# Design review: a minibinder for a Chloroflexota metal-binding domain protein

Target sequence: MDRSFVDRNRLSTERIRRLAARLSDGEMQTPVGEHWTVAIVFAHLAFWDRRVMYVLDMTEQDGKLFIPEIDIFVNDLSLPLWAAIPPRAAARIAIETAETLDRRLEAFPPALLEEIHAYNKRWVDRSLHRGEHLDEADAALAR

Starting binder sequence: SVDRSPPSSRDRIEIRRLFLKDVFRAAGVGPESRRRRAERLSPNPDLVRVFEEALREVEAELAAQ

The target was a mycothiol-dependent maleylpyruvate isomerase metal-binding domain-containing protein from Chloroflexota. Its site had a hydrophobic center (Phe47, Ile70, Val74, Leu81 and Ile85), bordered by Arg50, Arg51, Tyr54 and the loop around Glu69. The 65-residue binder lay across it mainly through its first helix. Every structure and outcome here was computed, and none was measured.

## 1. Arg12Glu and Arg16Tyr

In the binder's first helix, Arg12 had rested on target Ile70 and Val74, and Arg16 on target Phe47 and Val74. Carrying Arg12Glu and Arg16Tyr, the binder was predicted to attach more firmly, and both were kept.

The pose shifted. Tyr16 retained the arginine's partners, added target Leu77 and Leu81, and hydrogen-bonded to Ser78. Glu12 hydrogen-bonded to the backbone of target Asp71, despite their like charges. An aromatic ring plausibly suited this hydrophobic patch, although neither substitution was tested alone.

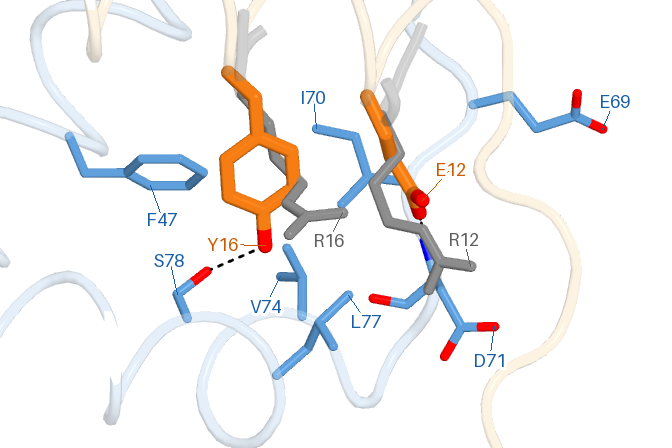
Arg12Glu and Arg16Tyr, old side chains gray and new ones orange, with target Phe47, Asp71, Val74 and Ser78 in blue. The close-ups each come from a single predicted structure, whose polar contacts are dashed; the discussion ignores those that don't recur across predictions.

## 2. Arg40Lys

Arg40, in the binder's second helix, had grazed target Pro80 and Ala84. Predicted affinity came out flat for Arg40Lys, which was set aside.

Lysine settled against target Ala84. Exchanging one long, positive side chain for another probably changed little at this edge of the site.

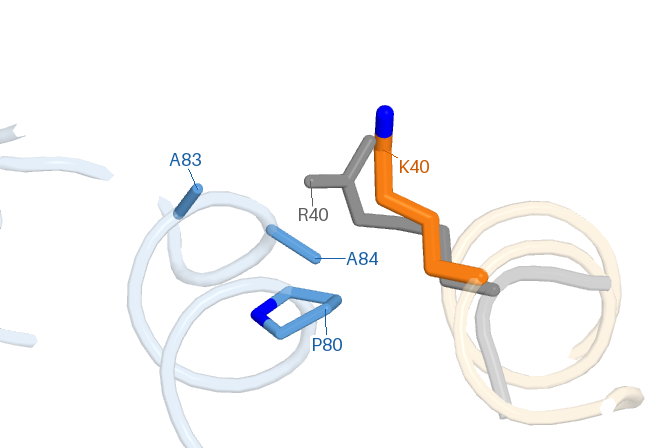
Arg40Lys beside target Pro80, Ala83 and Ala84.

## 3. Glu14Met

Glu14, in the first helix, had leaned on target Tyr54. Glu14Met made for an essentially unchanged binder in the predictions and was not kept.

Methionine met the same ring, suggesting that this contact did not depend on a negative charge.

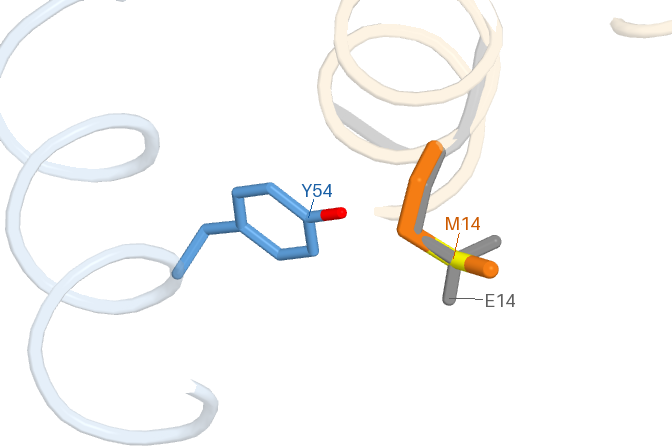
Glu14Met beside target Tyr54.

## 4. Ile15Leu and Phe19Leu

Midway along the first helix, Ile15 had contacted target Phe47, Arg51, Tyr54 and Ile70, while Phe19 sat among target Ala46, Phe47, Leu81, Trp82, Ile85 and Ile93. The variant with Ile15Leu and Phe19Leu was expected to bind far more weakly than the best design so far, and was dropped.

Leu19 reached only target Phe47 and Arg51, and Leu15 lay against target Tyr54, Pro68 and Ile70. The pose moved, and hydrogen bonds from binder Ser9 to the target Glu69 backbone and from binder Asp11 to target Tyr54 disappeared. Losing the large ring may have unseated the helix, but this pair could not separate the two effects.

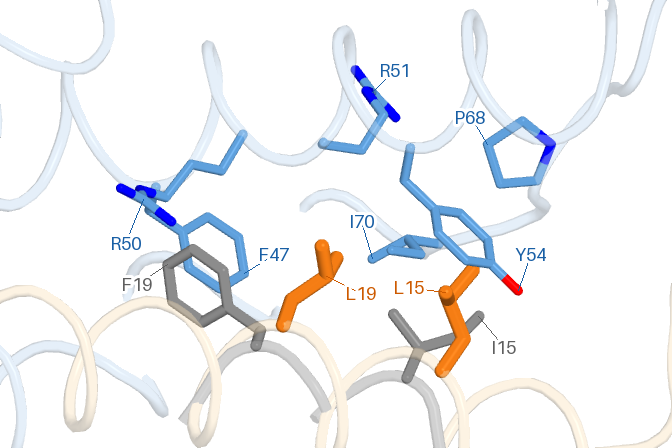
Ile15Leu and Phe19Leu near target Phe47, Arg51 and Tyr54, with the old binder laid onto the new pose.

## 5. Ile15Tyr

Ile15Tyr placed an aromatic side chain where isoleucine had fitted among target Phe47, Arg51, Tyr54 and Ile70. In the modelled complex, this variant bound much less favorably than the best design so far, and was discarded.

Tyrosine lost target Ile70, and binder Ser9 and Asp11 both lost their hydrogen bonds to the target Glu69 backbone. The ring was probably too bulky to let the binder sit close to that loop.

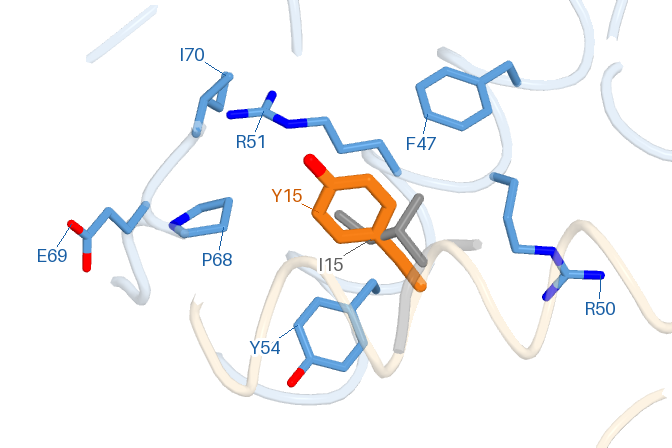
Ile15Tyr among target Phe47, Arg51, Tyr54, Glu69 and Ile70.

## 6. Pro6Arg and Arg40Ala

Pro6, in the binder's opening loop, had made no steady target contact, and Arg40 had only brushed target Pro80 and Ala84. With Pro6Arg and Arg40Ala applied, predicted binding was enhanced, and both were carried forward.

Ala40 nestled against target Pro80, while Arg6 skimmed target Leu77. Binder Val2 also gained target Phe73. A small side chain may have let the second helix approach more closely, or removing proline may have freed the loop; their shares remained unresolved.

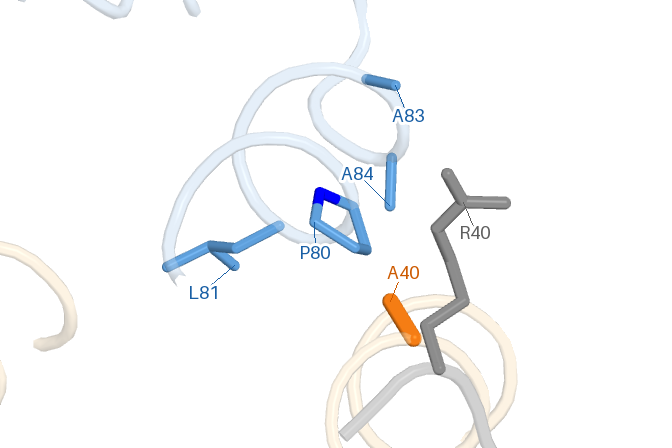
Arg40Ala beside target Pro80, Leu81 and Ala84.

## 7. Ile15Val and Leu20Phe

In the first helix, Ile15 had touched target Phe47, Arg51, Tyr54 and Ile70, and Leu20 had touched target Leu81. Carrying Ile15Val and Leu20Phe, the binder was predicted to hold about as firmly, so neither was kept.

The shorter valine lost target Ile70, while Phe20 stayed on target Leu81. Binder Arg4 gained contacts around target Leu77. Both substitutions preserved hydrophobic character, which probably helped, though opposing effects could have cancelled.

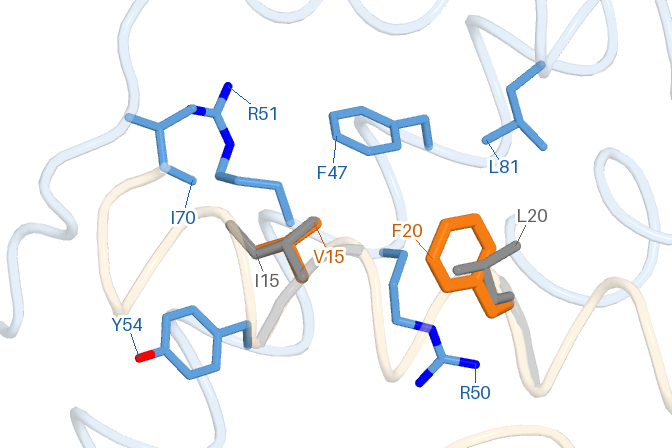
Ile15Val and Leu20Phe with target Phe47, Tyr54, Ile70 and Leu81.

## 8. Ile15Asp

Ile15Asp introduced a short, charged side chain where isoleucine had met target Phe47, Arg51, Tyr54 and Ile70. Predicted affinity fell sharply, and isoleucine stayed.

Aspartate retained only target Arg51. The neighboring positive charge apparently could not repay the lost hydrophobic packing and the cost of stripping water from a carboxylate.

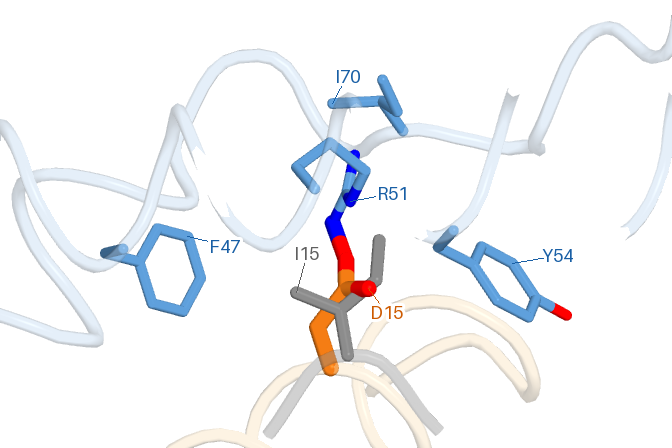
Ile15Asp among target Phe47, Arg51, Tyr54 and Ile70.

## 9. Arg37Ile

Arg37, in the second helix, had made only glancing contact with target Leu81, Ala84, Ile85 and Pro86. Arg37Ile made for a better predicted binder and was retained.

Isoleucine fitted against target Leu81 and Ala84, a nonpolar surface that probably suited a compact hydrocarbon better than a flexible, charged chain. Farther away, binder Arg4 gained hydrogen bonds to the backbone of target Asp76 and Leu77.

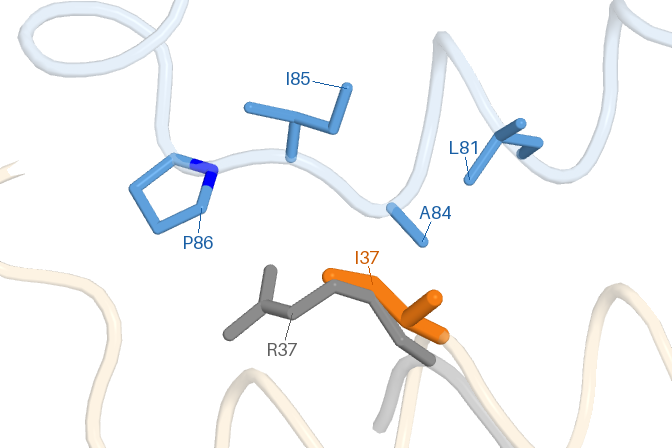
Arg37Ile beside target Leu81, Ala84, Ile85 and Pro86.

## 10. Asp11Asn

Early in the first helix, Asp11 had hydrogen-bonded to target Tyr54 and the Glu69 backbone, and touched Phe66 and Pro68. The Asp11Asn variant was expected to bind about as tightly as the best design so far, and was not adopted.

Asparagine kept the hydrogen bond to target Tyr54 and the Pro68 contact, but lost Phe66 and the backbone bond. The charge therefore seemed dispensable.

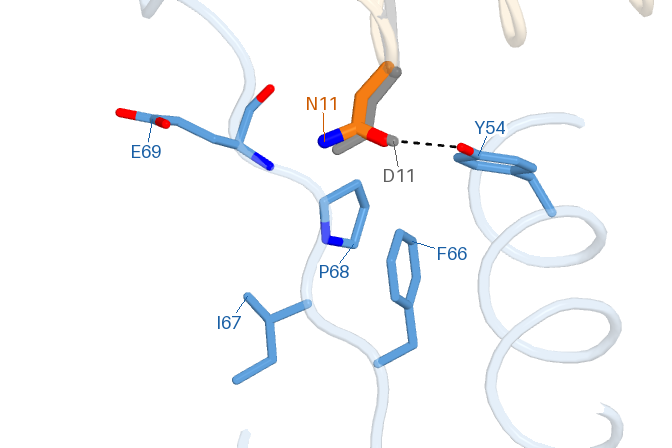
Asp11Asn with target Tyr54, Phe66, Pro68 and Glu69.

## 11. Val2Leu and Arg36Pro

Val2, in the opening loop, had lain on target Phe73, Asp76 and Leu77, while Arg36, in the second helix, had scarcely reached target Ala84. In the modelled complex, the variant with Val2Leu and Arg36Pro bound about as favorably as the best design so far, and was set aside.

Both new residues kept their predecessors' partners. Proline often disrupts helices, but it carried no evident net cost in this pairing.

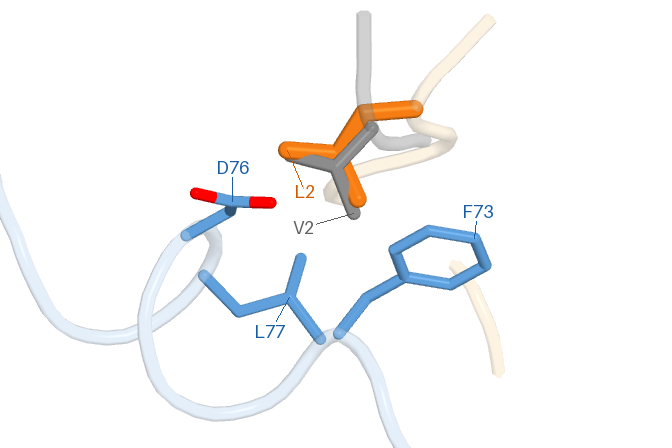
Val2Leu beside target Phe73, Asp76 and Leu77.

## 12. Val23Leu

Val23, late in the first helix, had contacted target Ile85 and Ile93. With Val23Leu applied, predicted binding was maintained, and valine stayed.

Leucine met the same two residues, so its extra carbon apparently added little useful packing.

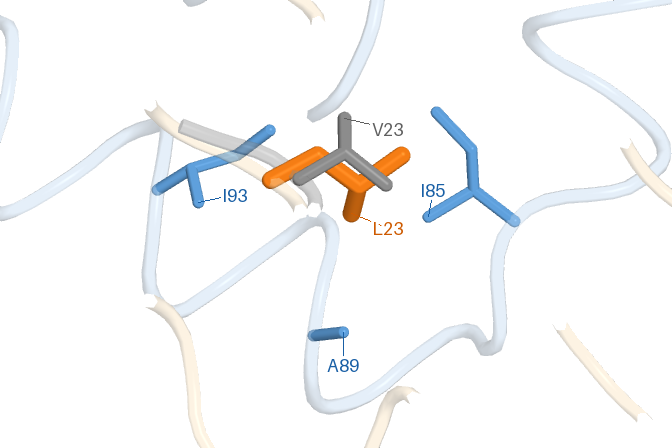
Val23Leu beside target Ile85, Ala89 and Ile93.

## 13. Arg4Ile and Glu12Phe

Binder Arg4 had hydrogen-bonded to the target backbone at Asp76 and Leu77 and rested on Leu77 and Pro80. Binder Glu12 had touched target Ile70 and Val74 and bonded to the Asp71 backbone. Carrying Arg4Ile and Glu12Phe, the binder was predicted to attach with similar firmness, and neither was kept.

Those hydrogen bonds vanished. Both new residues met target Leu77, and Phe12 also touched target Val74. Hydrophobic packing may have offset the polar losses.

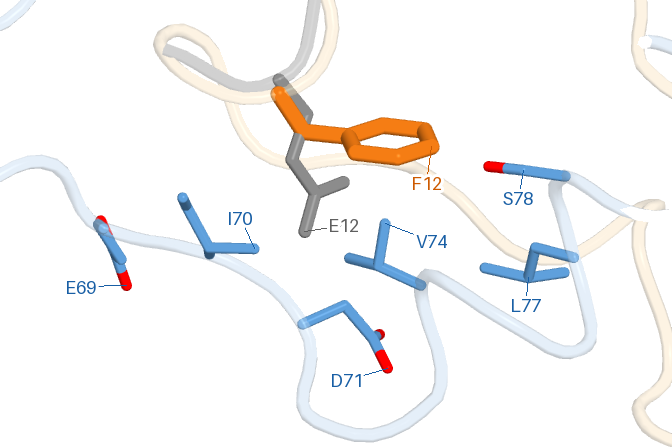
Glu12Phe with target Ile70, Asp71, Val74 and Leu77.

## 14. Ile15Leu

Ile15Leu, this time alone, altered the branching of the side chain between target Phe47, Arg51, Tyr54 and Ile70. Predicted affinity stayed level, and isoleucine was retained.

Leucine traded target Tyr54 for Arg50 and kept the other partners. This tolerance suggested that the large loss in variant 4 came from Phe19Leu or from the combination, although the surrounding design had since changed.

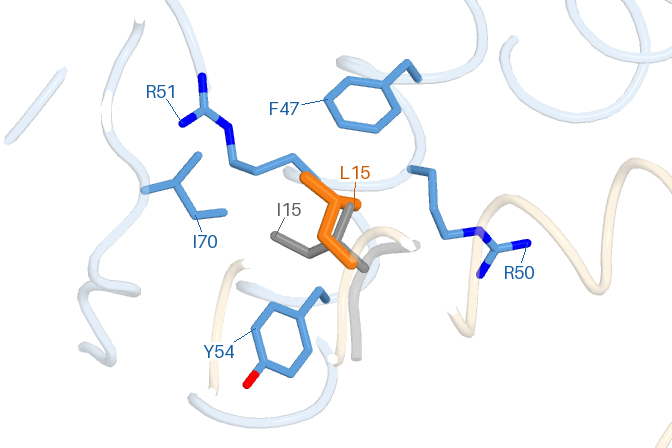
Ile15Leu among target Phe47, Arg50, Arg51, Tyr54 and Ile70.

## 15. Ser8Leu

Ser8, in the opening loop, had lacked a steady target partner. Ser8Leu made for a better binder in the predictions and was carried forward.

Leucine only grazed target Leu77, while contact with target Val74 passed from binder Glu12 to Tyr16. These small changes did not explain the gain.

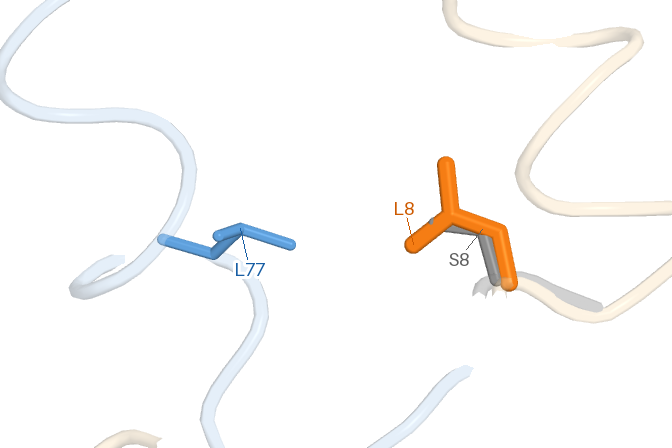
Ser8Leu near target Leu77.

## 16. Val48Thr

Val48, in the binder's third helix, had made no lasting contact with the target. The Val48Thr variant was expected to bind about as tightly as the best design so far, and was not kept.

Threonine also stayed clear of the target, and its similar shape probably left the helix undisturbed.

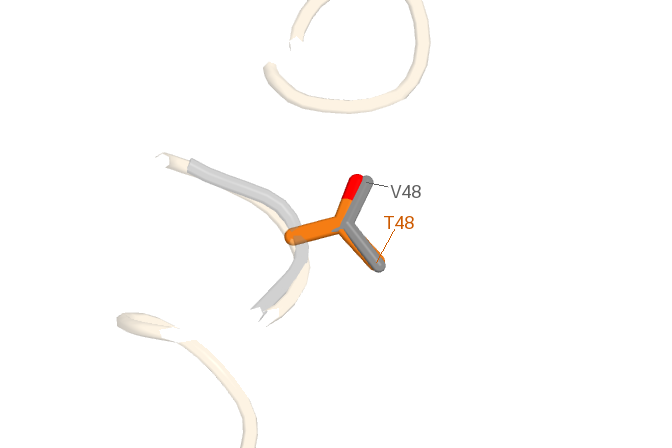
Val48Thr, with no target residue close enough to be drawn.

## The final design and what the target favored

The best design overall was variant 15, which combined Pro6Arg, Ser8Leu, Arg12Glu, Arg16Tyr, Arg37Ile and Arg40Ala. It was predicted to bind far better than the start, with a confidently modelled interface.

Final binder sequence: SVDRSRPLSRDEIEIYRLFLKDVFRAAGVGPESRRRIAEALSPNPDLVRVFEEALREVEAELAAQ

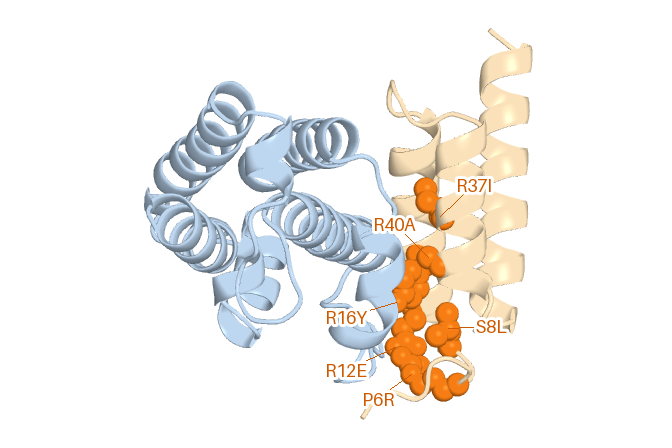
The final complex, with the target pale blue, the binder pale orange and side chains that differ from the start as orange spheres.

The predictions favored a hydrophobic face on the binder's first helix, covering target Phe47 and Leu81. Binder position 15 called for a medium aliphatic side chain: isoleucine or leucine, with valine tolerated in a pair. Phe19 and Tyr16 supplied broad aromatic packing, though the evidence for each came from paired substitutions. Around this center, binder Ser9 and Asp11 hydrogen-bonded to the target Glu69 backbone, and binder Asp22 and Arg6 formed salt bridges with target Arg50 and Asp71, respectively.

On the second helix, the predictions favored compact nonpolar residues facing target Pro80, Leu81 and Ala84, namely Ile37 and, less certainly, Ala40. They also favored leucine at binder position 8, for unclear reasons. Binder positions 11, 14, 23 and 48 accepted the substitutions tried without benefit. The changes to avoid were a bulky ring or an acidic side chain at position 15 and, probably, loss of the aromatic ring at position 19.